# Design review: a three-helix minibinder against a clostridial flavodoxin-like protein

The target is a flavodoxin-like domain-containing protein from a Clostridiales bacterium. The binder is a 91-residue minibinder. All structures here are computed models, and whether each change helped or hurt binding is likewise a computed prediction that no experiment has checked.

Target sequence: MKVIIVYYTFGGETRKEAKRLAAELGVGTTLYEVREKKERSVLGSLFKGCYQAMRRKSSDIRTVSVNLGDYDRIIIGAPIWAEHPAPAFNAIVDHLPAGKEVELYFCSGSSGSETSKQGTIEMIEKKGCKVVSYRDVLTGKGLVKEKRTF

Starting design: MTRKEALREFIRHSIKFAAAAGNFDQESREEFTRKIQPYFDELMAIADNLSDEEWEQKLDELEQKLGAVFEDVLKKMVAQGKSDGKLNLNF

A model of the two together, with the target as the first chain:
């Protein structure tokens, strides 16, 4: 059984959960971190990032060097922005092959993704896949600190 | 979701995000809200009249203005001794 965890992370919390889950699943689990072509600055880009997430826009990601069709289990992770998965999640879904069972986890600081959950499941079903697991992971104590110099 | 509906949610999330990330006190939160409101009102008024390309351009401009206002409010808090300039991000 071949397992992949494919995820996007901005502040590191989604990567932390990916690593925790990979350790639980054991040797042979592939971790693949998706990167956007243009790195987001903290505030200027994240305001637009929240808007893009609300509109279900796909962000422009770097070439995905793995074929998701090679895996028996596909686990997708992303942060939640404005109650929706970050735009890079939508780009990952665009790469899904038909006929796969998909497991989802979403990291957020205080609210989950309940208001967007059904729409997210439908997006994956339109790819010919089935969502077999859905988790909201609350990560509020994992705050990323950044200092502005004035 | 319509453009106008999206903007109403966008301003709400922008204020919540900015206040949390900058650890704004009540005065700074009110200043941020007051300064960004006209930018949202202006875009709201023309939202249905824009092509998709014009809409994306206006959203880019709005984002830049939001960032600038955030930096200005945070800078004032630092000057007043209310902040050390560290941001709280939970993404």
């Amino acid at each position: 059984m071949k397992v992949i965890i494919v995820y996007y992370t901005f502040g590191g919390e989604t990567r932390k959960e990916a690593k925790r889950l990979a350790a639980e699943l054991g040797v042979g689990t592939t971790l693949y971190e998706v990167r956007e072509k243009k790195e987001r600055s903290v505030l200027g880009s994240l305001f637009k990032g929240c808007y893009q997430a609300m509109r279900r826009k796909s962000s422009d990601i770097r070439t995905v060097s793995v074929n998701l069709g090679d895996y028996d289990r596909i686990i997708i992770g992303a942060p939640i922005w404005a109650e929706h998965p970050a735009p890079a999640f939508n780009a990952i879904v665009d790469h899904l092959p038909a006929g796969k069972e998909v497991e989802l986890y979403f990291c957020s600081g205080s609210s989950g993704s309940e208001t967007s959950k059904q729409g997210t499941i439908e997006m994956i079903e339109k790819k010919g896949c089935k969502v077999v697991s859905y988790r909201d992971v609350l990560t509020g104590k994992g705050l990323v600190k950044e200092k502005r110099t004035f | 979701m319509t453009r106008k509906e999206a903007l109403r949610e966008f301003i709400r999330h922008s204020i919540k995000f900015a206040a949390a990330a900058g650890n704004f006190d009540q005065e700074s939160r009110e200043e941020f809200t007051r300064k960004i409101q006209p930018y949202f009102d202006e875009l709201m008024a023309i939202a249905d009249n824009l092509s998709d390309e014009e809409w994306e351009q206006k959203l880019d401009e709005l984002e830049q203005k939001l960032g600038a206002v955030f930096e200005d409010v945070l800078k004032k808090m630092v000057a007043q001794g209310k902040s050390d300039g560290k941001l709280n991000l939970n993404f």

In the starting model, binder helices 1 and 3 lay against the target helix that runs from about Leu43 to Arg55. Helix 1 placed Phe10 on target Phe47, Tyr51 and Met54, while helix 3 added Leu59 on Tyr51 and Leu66 on Phe47. Helix 2 contributed Phe32, also on Phe47. The C-terminal tail ran past the target's loops and ended with binder Phe91 near Phe10, Leu46 and Trp81.

## Helices 1 and 3 around target Tyr51

The first candidate carried two helix 3 changes, L59F and G67S. It was much less likely to bind than the starting design, by the model, so the starting design stayed the current lead. Leu59 had rested on target Tyr51, and Gly67 had only brushed Phe47. The new complex had no reliably placed pose, so there are no contacts to explain the drop or to divide it between the changes.

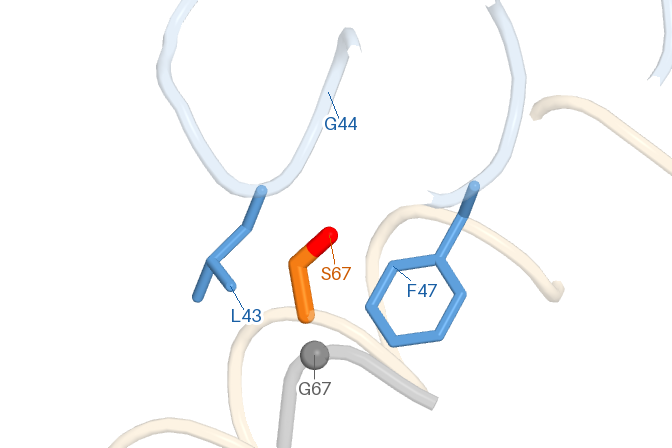
Close-up of G67S near target Leu43, Gly44 and Phe47, with the old side chain gray, the new one orange and the target's residues blue. These views use one predicted model apiece and draw its polar contacts as dashes; only those that persist from model to model count as bonds in the text.

Next came A6S on helix 1 with D60E on helix 3. Predicted affinity was essentially unchanged, and the lead stayed as it was. Ser6 kept the contact with target Tyr51 and added a hydrogen bond to Arg55; Glu60 kept Asp60's salt bridge with Lys48. Both changes were modest, and D60E preserved the charge, which may be why little moved.

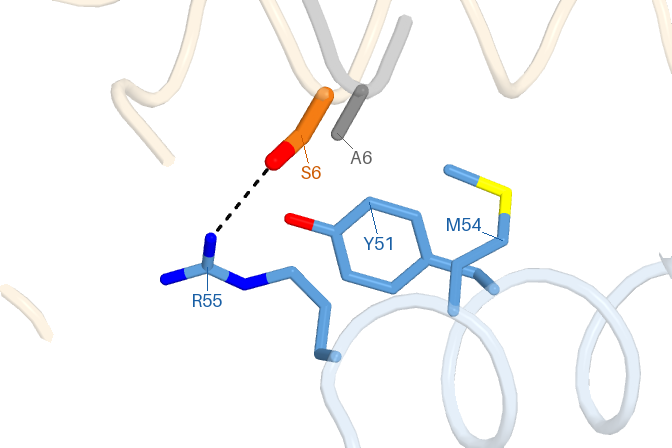
Close-up of A6S near target Tyr51, Met54 and Arg55.

The next candidate paired A6E on helix 1 with L89K in the tail. It was predicted to strengthen binding and became the current lead, carrying both changes forward. Where Ala6 had only touched target Tyr51, Glu6 hydrogen-bonded to it and formed a salt bridge with Arg55. Lys89 lost Leu89's backbone pairing with Val144 but lay against Phe10 and Val42. Opposite charges at Glu6 and Arg55 probably helped, though the pair was never split.

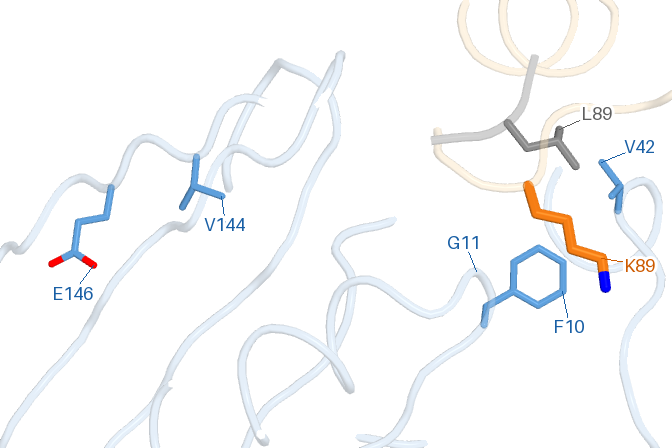
Close-up of L89K near target Phe10, Gly11, Val42, Val144 and Glu146.

## Helix 2, helix 1 and the tail

F32Q, a single change on helix 2, was predicted to weaken binding greatly, and the lead was kept. Phe32 had sat against target Phe47; Gln32 held no steady contact with the target, and the whole binder shifted. The likely reason is that a polar side chain is a poor replacement for an aromatic one beside Phe47.

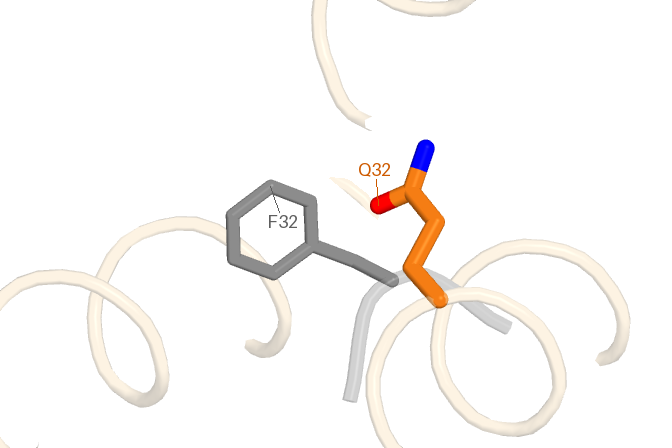
Close-up of F32Q with the old binder laid onto the new pose; no target residue is close enough to be drawn.

The following candidate put tyrosine at two positions, E6Y on helix 1 and L59Y on helix 3. Its predicted affinity was far lower, leaving the lead in place. Glu6 had bonded to target Tyr51 and Arg55, and Leu59 had packed against Tyr51. Again the model gave no trustworthy pose. Losing the negative charge opposite Arg55 may have contributed, but the effects of the two changes cannot be separated.

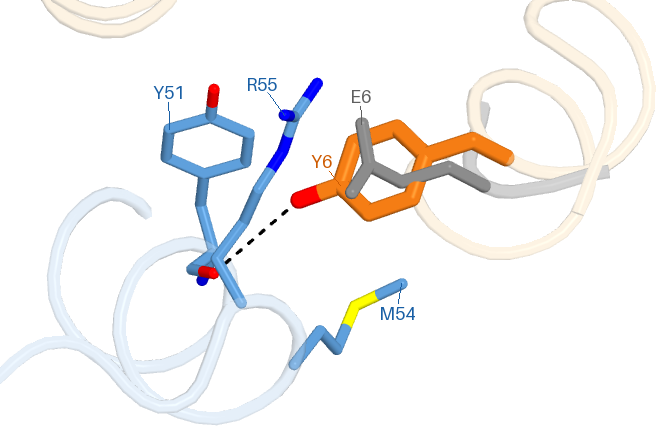
Close-up of E6Y near target Tyr51, Met54 and Arg55.

K89Y then changed the tail alone. This candidate was less likely to bind, by the model, and was not carried forward. Tyr89 kept Lys89's contacts with target Phe10 and Val42 and even added Val144, so the local contacts do not explain the loss. Elsewhere, Glu6 lost its salt bridge with Arg55, which may account for part of it.

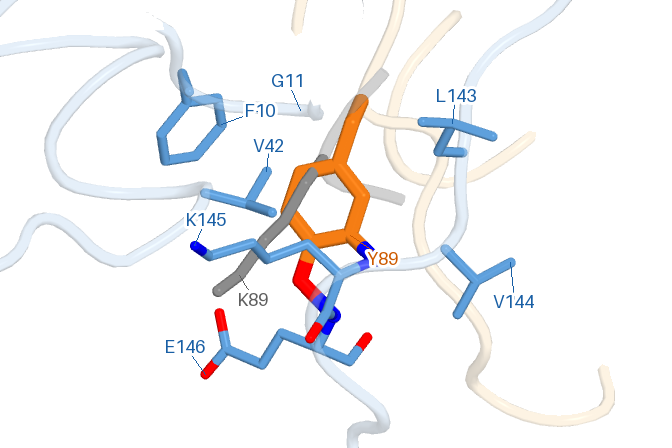
Close-up of K89Y near target Phe10, Gly11, Val42, Leu143, Val144, Lys145 and Glu146.

## The Phe47 surface and the Ala82–Glu83 loop

A18E on helix 1 was tried with E56D on helix 3. Together they were predicted to weaken binding severely, and the lead did not change. Ala18 had packed on target Phe47, whereas Glu18 moved to Leu46. Asp56 lost the salt bridge Glu56 had made with Arg55. A charged side chain beside greasy Leu46 is a plausible cost, as is the lost salt bridge.

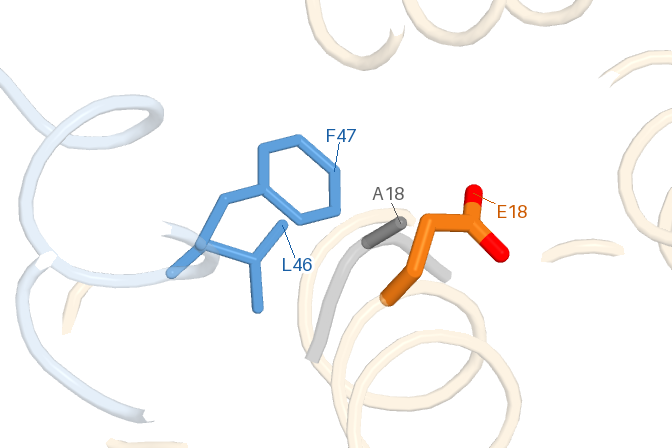
Close-up of A18E near target Leu46 and Phe47.

Two helix 3 changes followed, L66N and E71Q. By the model, this candidate was much less likely to bind, so the lead held. Both new side chains kept their predecessors' contacts, Asn66 with target Phe47 and Gln71 with Leu43. The contact list therefore gives no clear answer; a polar amide replacing leucine against Phe47 is the likelier problem.

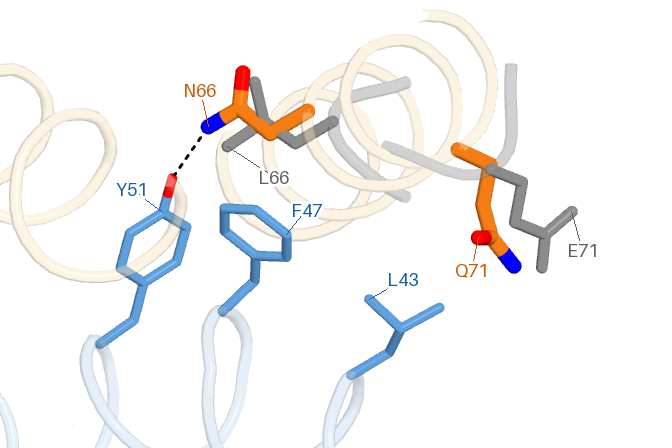
Close-up of E71Q and L66N near target Leu43, Phe47 and Tyr51.

H13L, a single helix 1 change, gave a higher predicted affinity and became the current lead. His13 had touched target Ala82 and Glu83; Leu13 kept both and added Met54. Several contacts changed elsewhere, including the loss of Glu56's salt bridge with Arg55 and the gain of one between Glu63 and Lys48. A hydrophobic side chain probably suits Met54 and Ala82 better than histidine does.

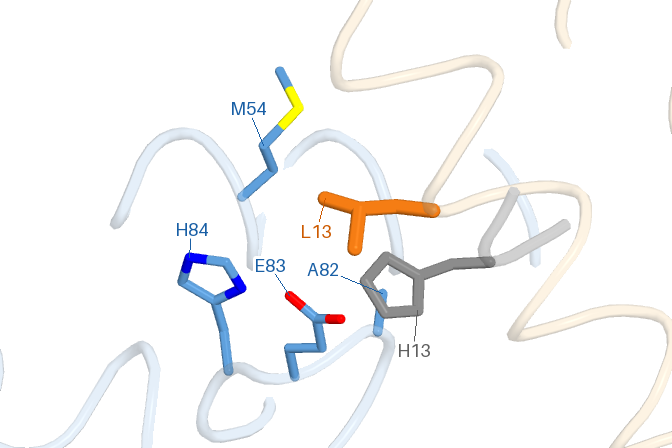
Close-up of H13L near target Met54, Ala82, Glu83 and His84.

## Helix 1 and the far end of the tail

S14Q on helix 1 came with L87M in the tail. Predicted affinity was lower, and the lead remained. Gln14 kept Ser14's contact with target Phe47 and added a hydrogen bond to the backbone of Leu46, while Met87 settled on Val42 and Leu43. Meanwhile binder Phe17 left Leu46, Phe47 and Cys50. That lost hydrophobic contact may have outweighed the local gains.

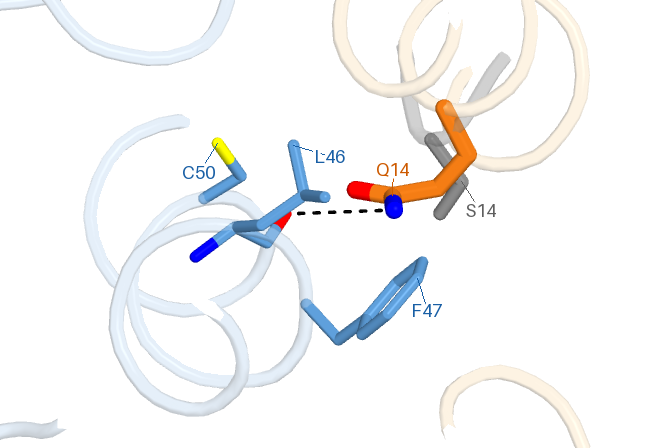
Close-up of S14Q near target Leu46, Phe47 and Cys50.

R12Q and S14R, both on helix 1, made up the next candidate. They were predicted to weaken binding by a wide margin, and neither was kept. Arg12 had formed a salt bridge with target Glu83, but uncharged Gln12 found no steady partner. Arg14 still touched Phe47, yet the pose shifted and Leu13 lost Ala82 and Glu83. The missing charge pair is a reasonable suspect, though S14R may share the blame.

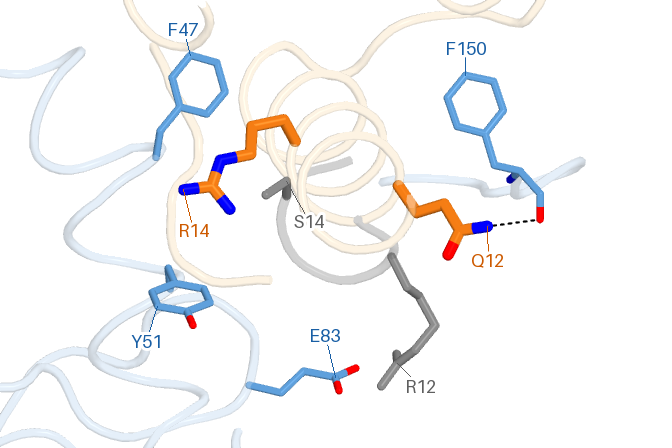
Close-up of S14R and R12Q near target Phe47, Tyr51, Glu83 and Phe150.

Then L13F on helix 1 was combined with N90L in the tail. The result was much less likely to bind, by the model, and the lead stood. Phe13 kept all of Leu13's contacts and added target Cys50. Asn90 had been hydrogen-bonded to Gly109 and Thr139; Leu90 lost those bonds and merely grazed Leu143. Since leucine's side chain cannot hydrogen-bond, N90L looks the more likely cause.

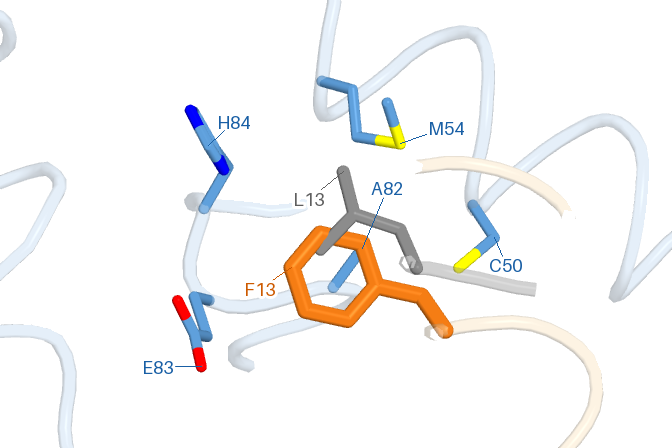
Close-up of L13F near target Cys50, Met54, Ala82, Glu83 and His84.

F32N on helix 2 and F91Y at the tail's end were tested together. Predicted affinity fell sharply, and the lead was retained. Phe32 had packed on target Phe47, and Phe91 on Phe10 and Trp81. Neither replacement held a steady contact, and the binder adopted a different pose. Polar asparagine in place of an aromatic ring may explain much of this, but F91Y cannot be cleared.

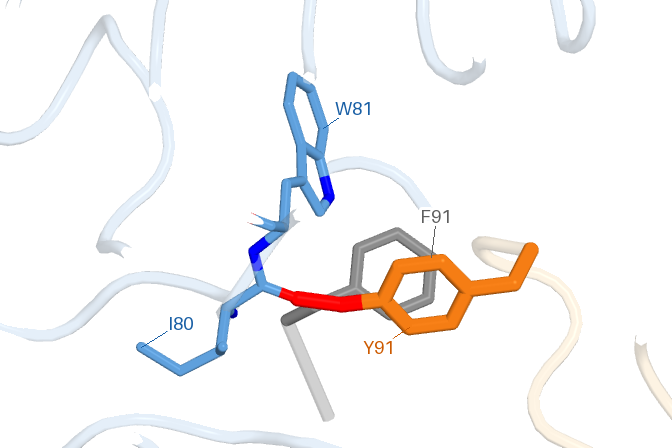
Close-up of F91Y near target Ile80 and Trp81, with the old binder laid onto the new pose.

## Arg55, Phe47 and Lys48

E6A and A18G, both on helix 1, were predicted to weaken binding strongly, so the lead was unchanged. Ala6 still touched target Arg55 but lost Glu6's salt bridge there and its hydrogen bond to Tyr51. Gly18 gave up Ala18's contact with Phe47. Removing the charge opposite Arg55 probably hurt, and the smaller residue at 18 may have too.

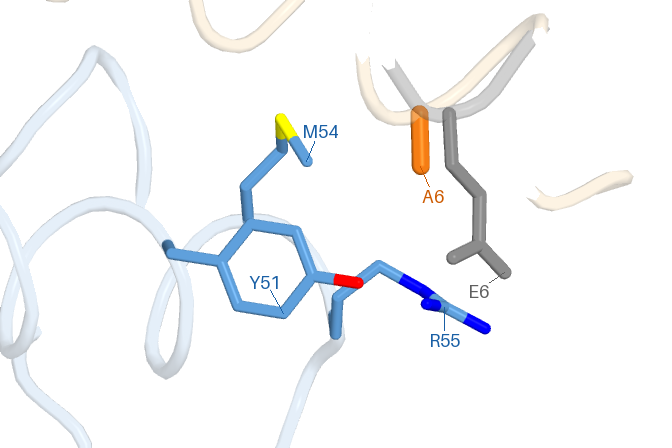
Close-up of E6A near target Tyr51, Met54 and Arg55.

Last came E63Y and F70M, both on helix 3. This candidate was more likely to bind, by the model, and replaced the current lead. Glu63 had made a salt bridge with target Lys48 and touched Phe47. Tyr63 gave up the salt bridge but spread over Gly44, Phe47, Lys48 and Tyr51, while Met70 kept Phe70's contacts with Leu43 and Phe47. The broader aromatic contact probably helped, though F70M was not tested apart from it.

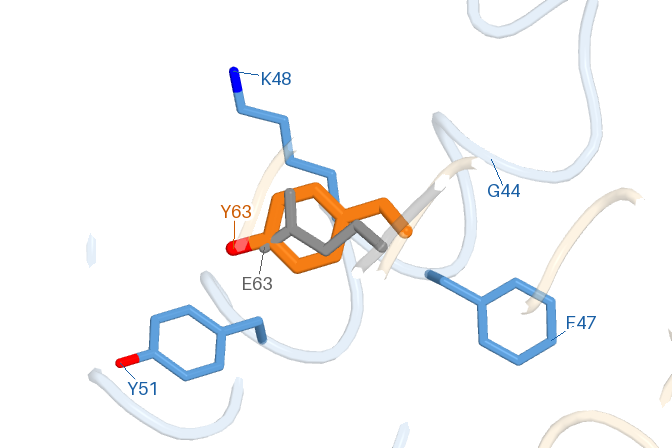
Close-up of E63Y near target Gly44, Phe47, Lys48 and Tyr51.

## The final design

The overall best is this last candidate, which carries A6E, H13L, E63Y, F70M and L89K. Its predicted affinity is far higher than the starting design's, and its modelled interface is confident.

Final design: MTRKEELREFIRLSIKFAAAAGNFDQESREEFTRKIQPYFDELMAIADNLSDEEWEQKLDELYQKLGAVMEDVLKKMVAQGKSDGKLNKNF

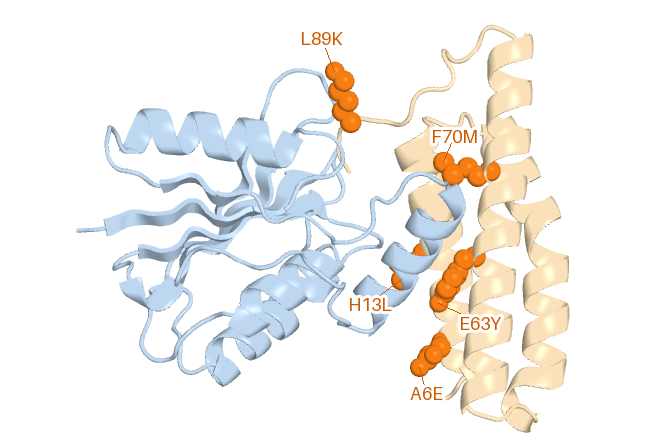
The whole final complex, with the target pale blue, the binder pale orange and the side chains that differ from the start shown as orange spheres.

## What this target wants from a binder

The predictions favor a hydrophobic face against the target's 43–55 helix. Phe32 has the clearest support: glutamine there was strongly unfavorable on its own. Leu59 and Leu66 are best left alone, although their replacements were tested only alongside other changes. Position 18 seems to want a small side chain such as alanine, with the same caution.

Charge pays at the edges. Position 6 favors glutamate, facing target Arg55, and position 12 favors arginine, facing Glu83. Both rest on paired changes. Position 13 favors leucine over histidine, a result seen in isolation; phenylalanine there remains unresolved. Tyrosine at 63 looks useful over Phe47 and Tyr51.

In the tail, keep Asn90 for its bonding near Thr139 and Phe91 for its contact with Trp81, and prefer lysine to tyrosine at 89. Avoid polar replacements beside Phe47, and avoid giving up charges that already have partners unless, as perhaps with Tyr63, broad new contact replaces them. One loose end is binder Glu9, which lies close to target Glu83, a like charge that no candidate addressed.